User: The target is a DUF2867 domain-containing protein: MPGGGRIDPADHLRRPWRVHALAAAERLALHDVWEVATPLAPGVTLAAWLEAFRGEPRSLASRALFGVRAALGRVLRLDPGSAGFVAAYQEPDEQLFRIANRTVTAFLHVSVADRRPRLAVYVRPKGRLGRAYMQLIEPFRRWVVYPAMLAAGGRAAVRLNRDHPSPRPLP

The starting design is a 77-residue minibinder: ESSEEFERFFERELREYLREVRRARNADEIILAFIKFLLKLARYILENGDDGEDAREGIEAIQDIFDFPFSFFFLFR

Predicted structure:
Amino acid sequence: MPGGGRIDPADHLRRPWRVHALAAAERLALHDVWEVATPLAPGVTLAAWLEAFRGEPRSLASRALFGVRAALGRVLRLDPGSAGFVAAYQEPDEQLFRIANRTVTAFLHVSVADRRPRLAVYVRPKGRLGRAYMQLIEPFRRWVVYPAMLAAGGRAAVRLNRDHPSPRPLP
Amino acid sequence: ESSEEFERFFERELREYLREVRRARNADEIILAFIKFLLKLARYILENGDDGEDAREGIEAIQDIFDFPFSFFFLFR
């Protein structure tokens, strides 16, 4: 079962997220929004979901990517594991992470809307190389990265919801 | 501040990669196309492996490429 899907970015833009002012200030455009299909039970917070999501087992695709990176790092003497996204803010219904390098500035916005977790990406590609880089990663993001992340996010939601069951009426 | 030669190489290989992706029937074929692109980029770096600008540009590009996908996977520790 798929763990969720891509949703219309206009829905995300209409909501009064704090990220919008920050994205405008850095001239990032909303690129895509992905939503976990399983809604969080009452009492399950975004922070709890994100922690559970980070603890999910790595997908085969993720393990393969780490393996390729390790092999290339040995051959090309790449720096080991860079920081990547850095936390910018953490609020009860939204958290923001930021990365900047020579090809792109991007936000990863993690939020909960209508009890469903969301992963939204805001991006500003830098020059021709940045635009080419975005074309390179887009099919990989759509077909490999987001399916794995949504599946893991869905499993995390299911697990947390079992720990927060709704009371049943007594007969 | 990338060299024009590196940018032409990158864009040429990107066009081939995108052609392979259009023909891909599943995620595994997309992963293979992506790995193939990375290996071509690694070959470019090794073939220009002195302290030249093209080698530095290639190394920085691979690091940028891995930073972005790992950033999306940072939740999978």
């Amino acid at each position: 079962m798929p763990g969720g899907g891509r949703i219309d970015p206009a829905d995300h833009l209409r909501r009064p997220w704090r990220v919008h002012a920050l994205a405008a200030a850095e001239r990032l455009a909303l690129h895509d929004v992905w939503e976990v299909a399983t809604p969080l039970a009452p009492g399950v917070t975004l922070a709890a979901w994100l922690e559970a999501f980070r603890g999910e087992p790595r997908s085969l695709a993720s393990r393969a990517l780490f393996g390729v990176r390790a092999a290339l790092g040995r051959v090309l003497r790449l720096d080991p594991g860079s920081a990547g996204f850095v936390a910018a803010y953490q609020e009860p219904d939204e958290q923001l992470f930021r990365i900047a390098n020579r090809t792109v500035t991007a936000f990863l916005h993690v939020s909960v809307a209508d009890r469903r977790p969301r992963l939204a990406v805001y991006v500003r590609p830098k020059g021709r190389l940045g635009r080419a880089y975005m074309q390179l990663i887009e099919p990989f993001r759509r077909w490999v990265v987001y399916p794995a992340m949504l599946a893991a996010g869905g499993r995390a939601a299911v697990r947390l919801n079992r720990d927060h069951p709704s009371p049943r009426p007594l007969p | 501040e990338s060299s024009e030669e590196f940018e032409r190489f990158f864009e040429r290989e990107l066009r081939e990669y995108l052609r392979e992706v259009r023909r891909a029937r599943n995620a595994d074929e997309i992963i293979l196309a992506f790995i193939k692109f990375l290996l071509k980029l690694a070959r470019y770096i090794l073939e220009n492996g002195d302290d030249g600008e093209d080698a530095r540009e290639g190394i920085e590009a691979i690091q940028d490429i891995f930073d972005f996908p790992f950033s999306f996977f940072f939740l999978f520790r």

How does it sit on the target?

Model: All structures and binding effects here are computed predictions, not experimental findings. The binder engages through three helices. Helix 1 lays F10, L14 and Y17 along the target helix around L129 to L136. Helix 2 brings I30, I31 and F34 against the target's F140 to V144 region. Helix 3 runs from target R102, past Y133, toward M149.

User: If the binder carried F73L, would its binding to the target get stronger?

Model: No, predicted binding stays about the same. In helix 3, F73 rests against target S62, V145 and M149. Leucine loses M149 but keeps the others, so a smaller hydrophobic residue appears sufficient. The starting design remains the template, meaning the best so far, on which each new design is built.

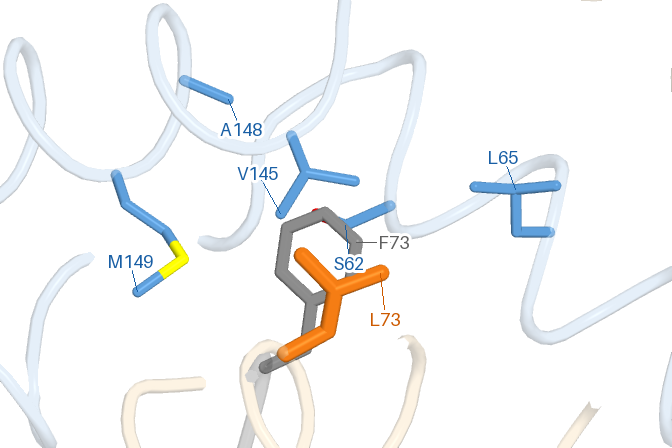
F73L near target S62, V145 and M149, with the old side chain gray, the new one orange and target residues blue. These views use one predicted model apiece and draw its polar contacts as dashes; the text counts only contacts that most of the models share.

User: Does F37L do anything to binding at all?

Model: Yes, it greatly weakens predicted binding. This helix 2 position touches target L136 with either residue, so its own contacts don't explain the drop. Elsewhere, binder F6 leaves target L129, and binder E57 loses its bonds to target R102. The larger ring may help hold the binder's helices in place.

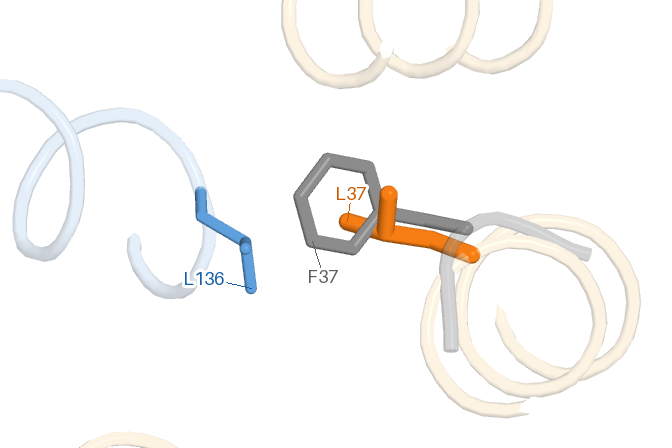
F37L beside target L136.

User: Tell me whether F34Y leaves the binder binding better or worse than the template.

Model: Neither; modelled binding looks about equal. Both rings reach from helix 2 to target L136 and F140, suggesting that there is room for tyrosine's hydroxyl. The template keeps F34.

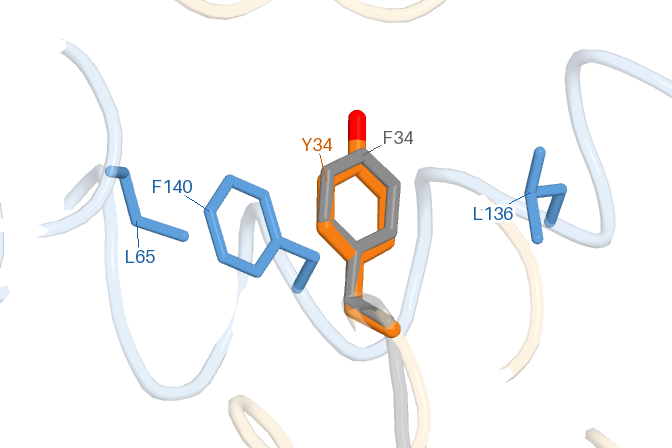
F34Y with target L65, L136 and F140.

User: Would binding get stronger with L14R/L39H/I65Q/F66Y?

Model: No, it is predicted to weaken sharply. In helix 1, R14 keeps leucine's contacts with target A132 and L136 and hydrogen bonds to Q135. Position 39 in helix 2 has no lasting target contact either way. In helix 3, Y66 adds target L72 to R69, while Q65 keeps target Y133 but loses L136. Putting polar groups at hydrophobic positions is a plausible cost, though no single mutation can be blamed.

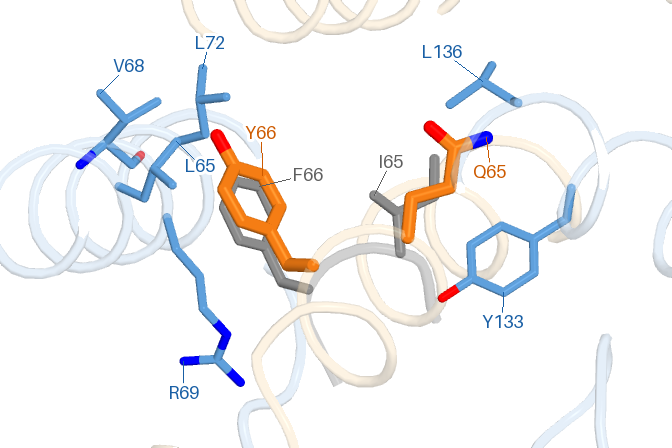
F66Y and I65Q near target R69, L72, Y133 and L136.

User: Does L14I affect binding at all?

Model: Not really, it's neutral in the prediction and isn't kept. Binder L14 touches target A132, Q135 and L136, whereas isoleucine reaches only L136. Nearby binder L18 picks up target Q135, which may compensate.

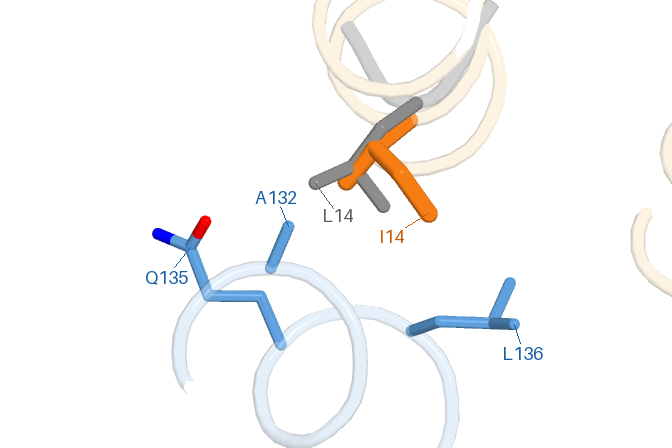
L14I facing target A132, Q135 and L136.

User: Does D64G/F68R/F72E/F73V leave binding better or worse than the template's?

Model: Far worse, by prediction, and the binder shifts on the target. All four sit in helix 3. G64 lacks aspartate's salt bridge to target R102 and backbone hydrogen bond to Y133. R68 keeps target Y133 but loses V104, A106 and I137. E72 leaves target F85, and V73 only grazes that residue, giving up its former partners. Lost hydrophobic packing probably matters, but the mutations' shares can't be separated.

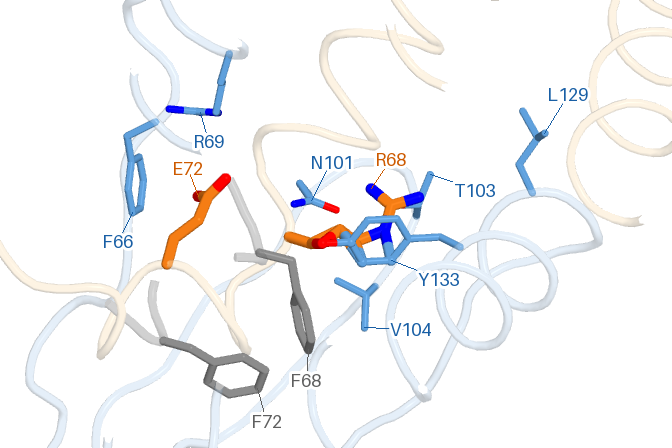
F68R and F72E, with target residues including N101, T103, V104 and Y133.

User: If the binder carried F34A, would it bind more strongly?

Model: No, it is expected to bind more weakly. Alanine loses target L136 and scarcely reaches F140. Since tyrosine is tolerated here, this position seems to need enough bulk to cover that hydrophobic patch.

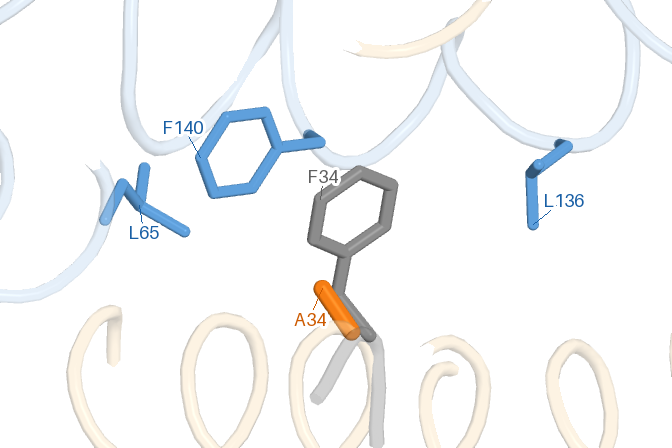
F34A with target L65, L136 and F140.

User: Does I65F do anything to binding?

Model: Yes, it weakens computed binding. Binder I65 lies against target Y133 and L136. Phenylalanine keeps Y133, adds a backbone hydrogen bond to it, and trades L136 for I137. Glutamine here also loses L136, so isoleucine's shape may suit this spot in a way that hydrophobicity alone doesn't supply.

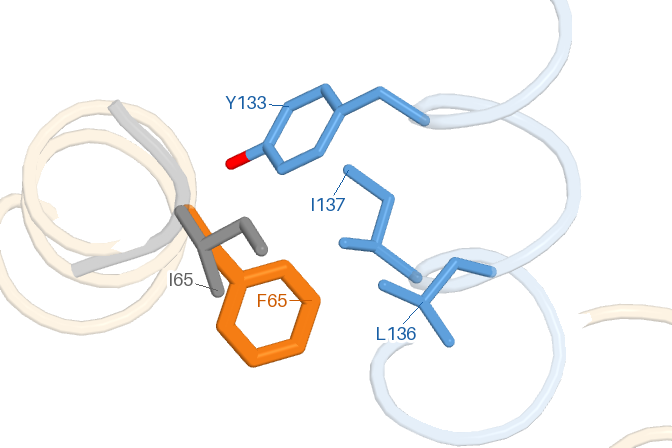
I65F beside target Y133, L136 and I137.

User: Tell me whether R77K makes binding better or worse.

Model: Neither; predicted binding is about equal. The binder's last residue only brushes target R54 and R58 in both designs, and the mutation preserves its positive charge. The template is still the starting design.

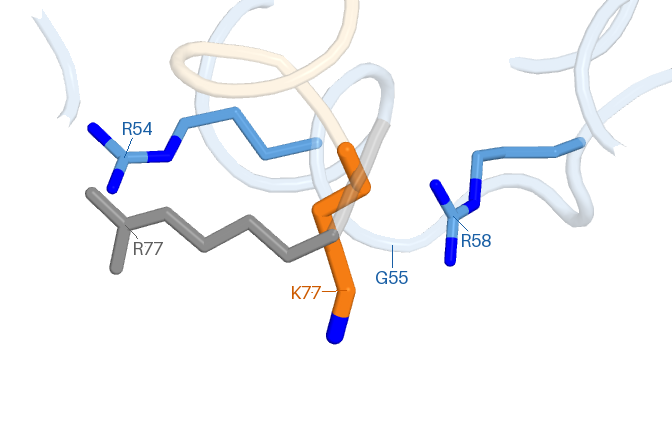
R77K near target R54, G55 and R58.

User: If the binder carried P69L, would its binding get stronger?

Model: Yes, it is predicted to get stronger. Binder P69, in helix 3, hardly reaches target Y133, while leucine settles against target L65 and F140. It likely fills hydrophobic space that proline leaves open. It also restores a backbone NH, which may steady the helix. The gain comes despite some lost contacts with target R102, and this design becomes the template.

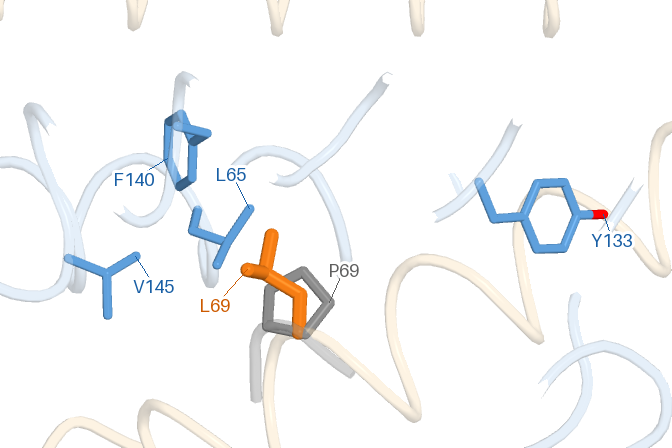
P69L among target L65, Y133, F140 and V145.

User: Does E1W/I31L/F73I/L75M change binding at all?

Model: Yes, modelled binding weakens. Binder position 1 stays clear of the target. L31 trades target V144 for A61, L65 and F140, and I73 trades target S62, L65 and V145 for F66. In the tail, M75 gains target F85, F97, L108 and a backbone hydrogen bond to R54, where leucine makes little contact. Elsewhere, binder F6 and Q63 lose target L129 and L78, respectively. The new contacts apparently don't offset the disruption, though its source is unclear.

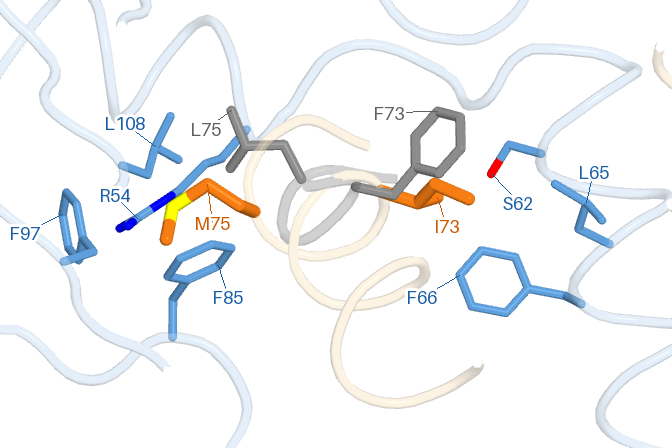
F73I and L75M with target R54, S62, F66, F85, F97 and L108.

User: Is binding better or worse than the template's with E11R/I30L/F34Y/L75K?

Model: Much worse in the prediction, with the binder repositioned. R11 loses glutamate's contact with target R128, L30 loses target W143, and Y34 retains only target L65. K75 moves up against target R58, and helix 1 loses contacts with target L129 and A132. Positive charges near target arginines are a likely liability. F34Y alone is neutral on the earlier template, but the other mutations aren't isolated.

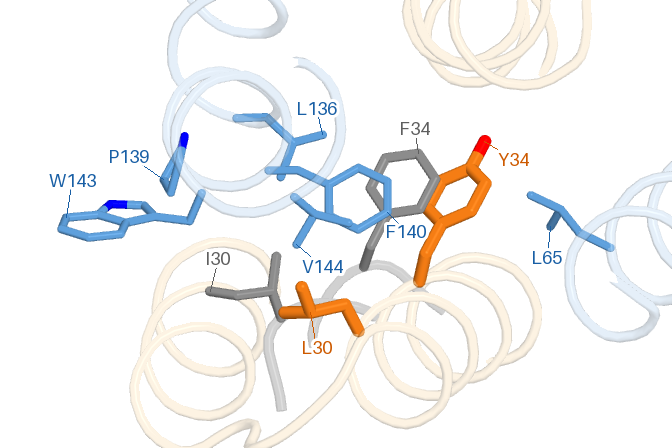
I30L and F34Y near target L65, L136, F140, W143 and V144.

User: Would F72M make binding stronger?

Model: No, it is expected to stay about the same. Binder F72 contacts target F85, V121 and R141 in this template. Methionine keeps F85 and swaps the others for Y146 and M149, so an aromatic ring seems unnecessary here. The mutation isn't carried forward.

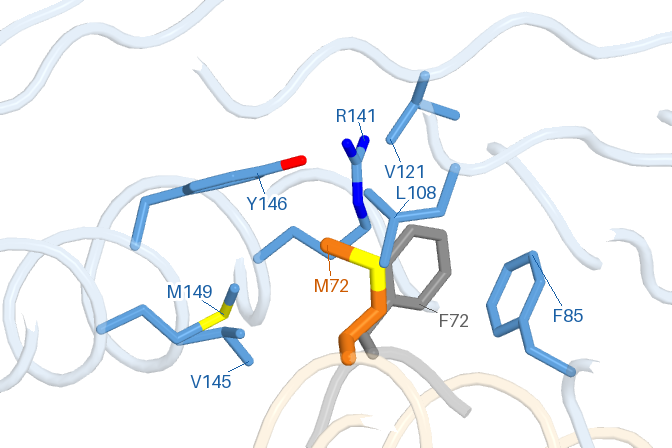
F72M among target F85, V121, R141, Y146 and M149.

User: Does E1F do anything to binding at all?

Model: Yes, it weakens predicted binding. Neither residue at the binder's N-terminus stays in contact with the target, so direct contacts don't explain the result. The template still carries only P69L.

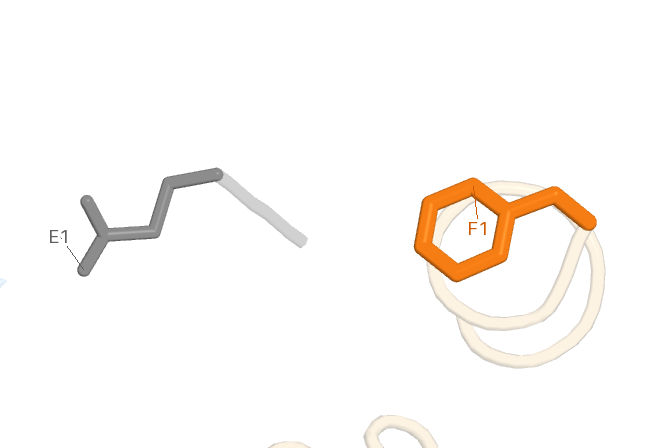
E1F, with the old binder laid onto the new pose and no target residue close enough to draw.

User: Tell me whether F70L/F72Q/F73L/F74N leaves binding better or worse than the template's.

Model: Better, as modelled. In helix 3, L70 keeps phenylalanine's contacts with target L65, F66 and R69. Q72 leaves target F85, V121 and R141 to hydrogen bond with Y146 and touch M149. L73 keeps target S62 and trades L65 and V145 for M149. Where F74 only skims target R54, N74 hydrogen bonds to target R58 and touches F66. Smaller side chains with well-placed amides may fit better than a run of rings, but the credit belongs to the group. All four join the template.

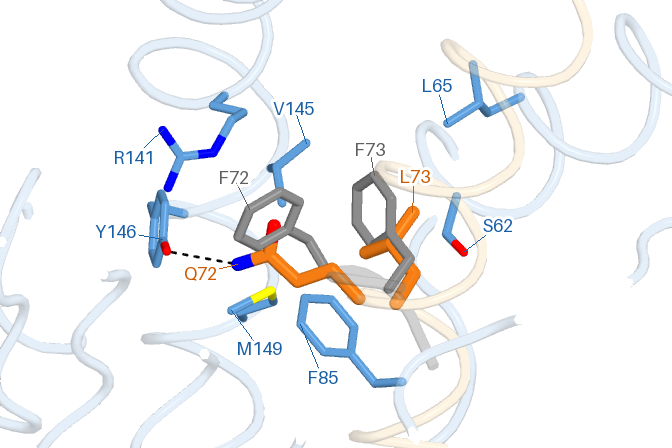
F72Q and F73L with target S62, F85, V145, Y146 and M149.

User: If the binder carried D64Q, would binding get stronger?

Model: Yes, computed binding strengthens. Binder D64 touches target N101 and T103 and has a backbone hydrogen bond to Y133. Glutamine keeps those partners and now hydrogen bonds to T103, perhaps because its longer, neutral side chain reaches further and can donate as well as accept. D64Q joins the template.

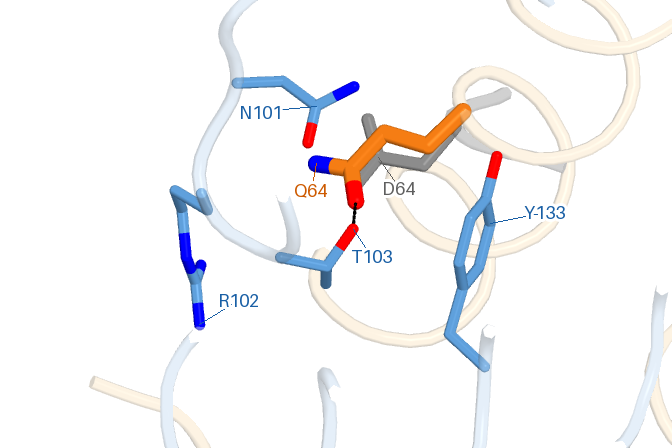
D64Q beside target N101, R102, T103 and Y133.

User: Does S2Y have any effect on binding?

Model: Not really, it's predicted to be neutral. Near the binder's N-terminus, serine only grazes target R102 and L129, while tyrosine lies against both and T103. Contacts from a potentially mobile end may contribute little. The template keeps S2.

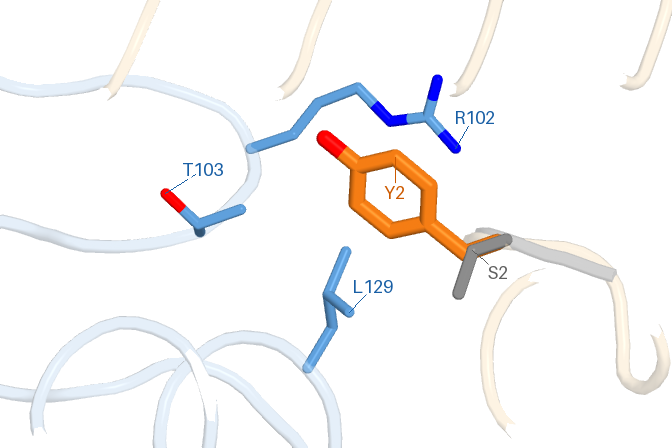
S2Y near target R102, T103 and L129.

User: Which design is best overall?

Model: The one carrying D64Q/P69L/F70L/F72Q/F73L/F74N, which is predicted to bind far better than the start, with a confidently modelled interface.

Its sequence is: ESSEEFERFFERELREYLREVRRARNADEIILAFIKFLLKLARYILENGDDGEDAREGIEAIQQIFDFLLSQLNLFR

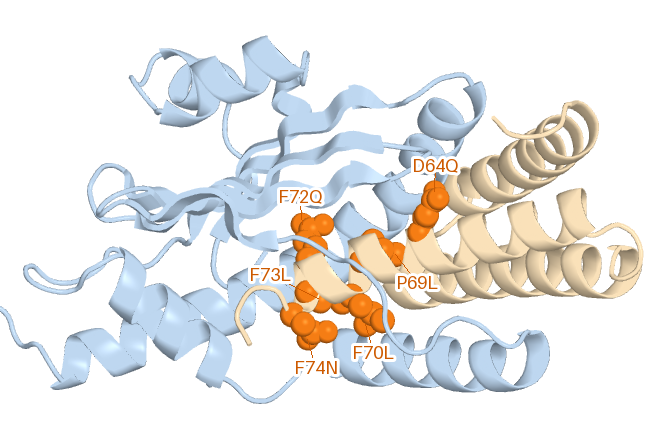
The final complex, with the target pale blue, the binder pale orange and side chains that differ from the start as orange spheres.

User: What does this target want from a binder?

Model: The predictions favor a closely fitted hydrophobic face over target Y133, L136, I137 and F140. On the binder, that means an aromatic ring at 34, phenylalanine at 37, isoleucine at 65 and leucine at 69. Binder F68 also packs extensively, although it is never mutated alone, and position 14 accepts leucine or isoleucine.

Around that face, they favor amides with hydrogen bond partners. In the final design, binder Q64 pairs with target T103, binder Q72 with target R141 and Y146, and binder N74 with target R58 and S62. The last two are supported as a group with leucines at 70 and 73.

They disfavor shrinking binder positions 34 or 37, putting phenylalanine at 65 and, less certainly, placing positive charges near target R128 or R58. Aromatic residues at the binder's N-terminus bring no predicted benefit, even when they add contacts.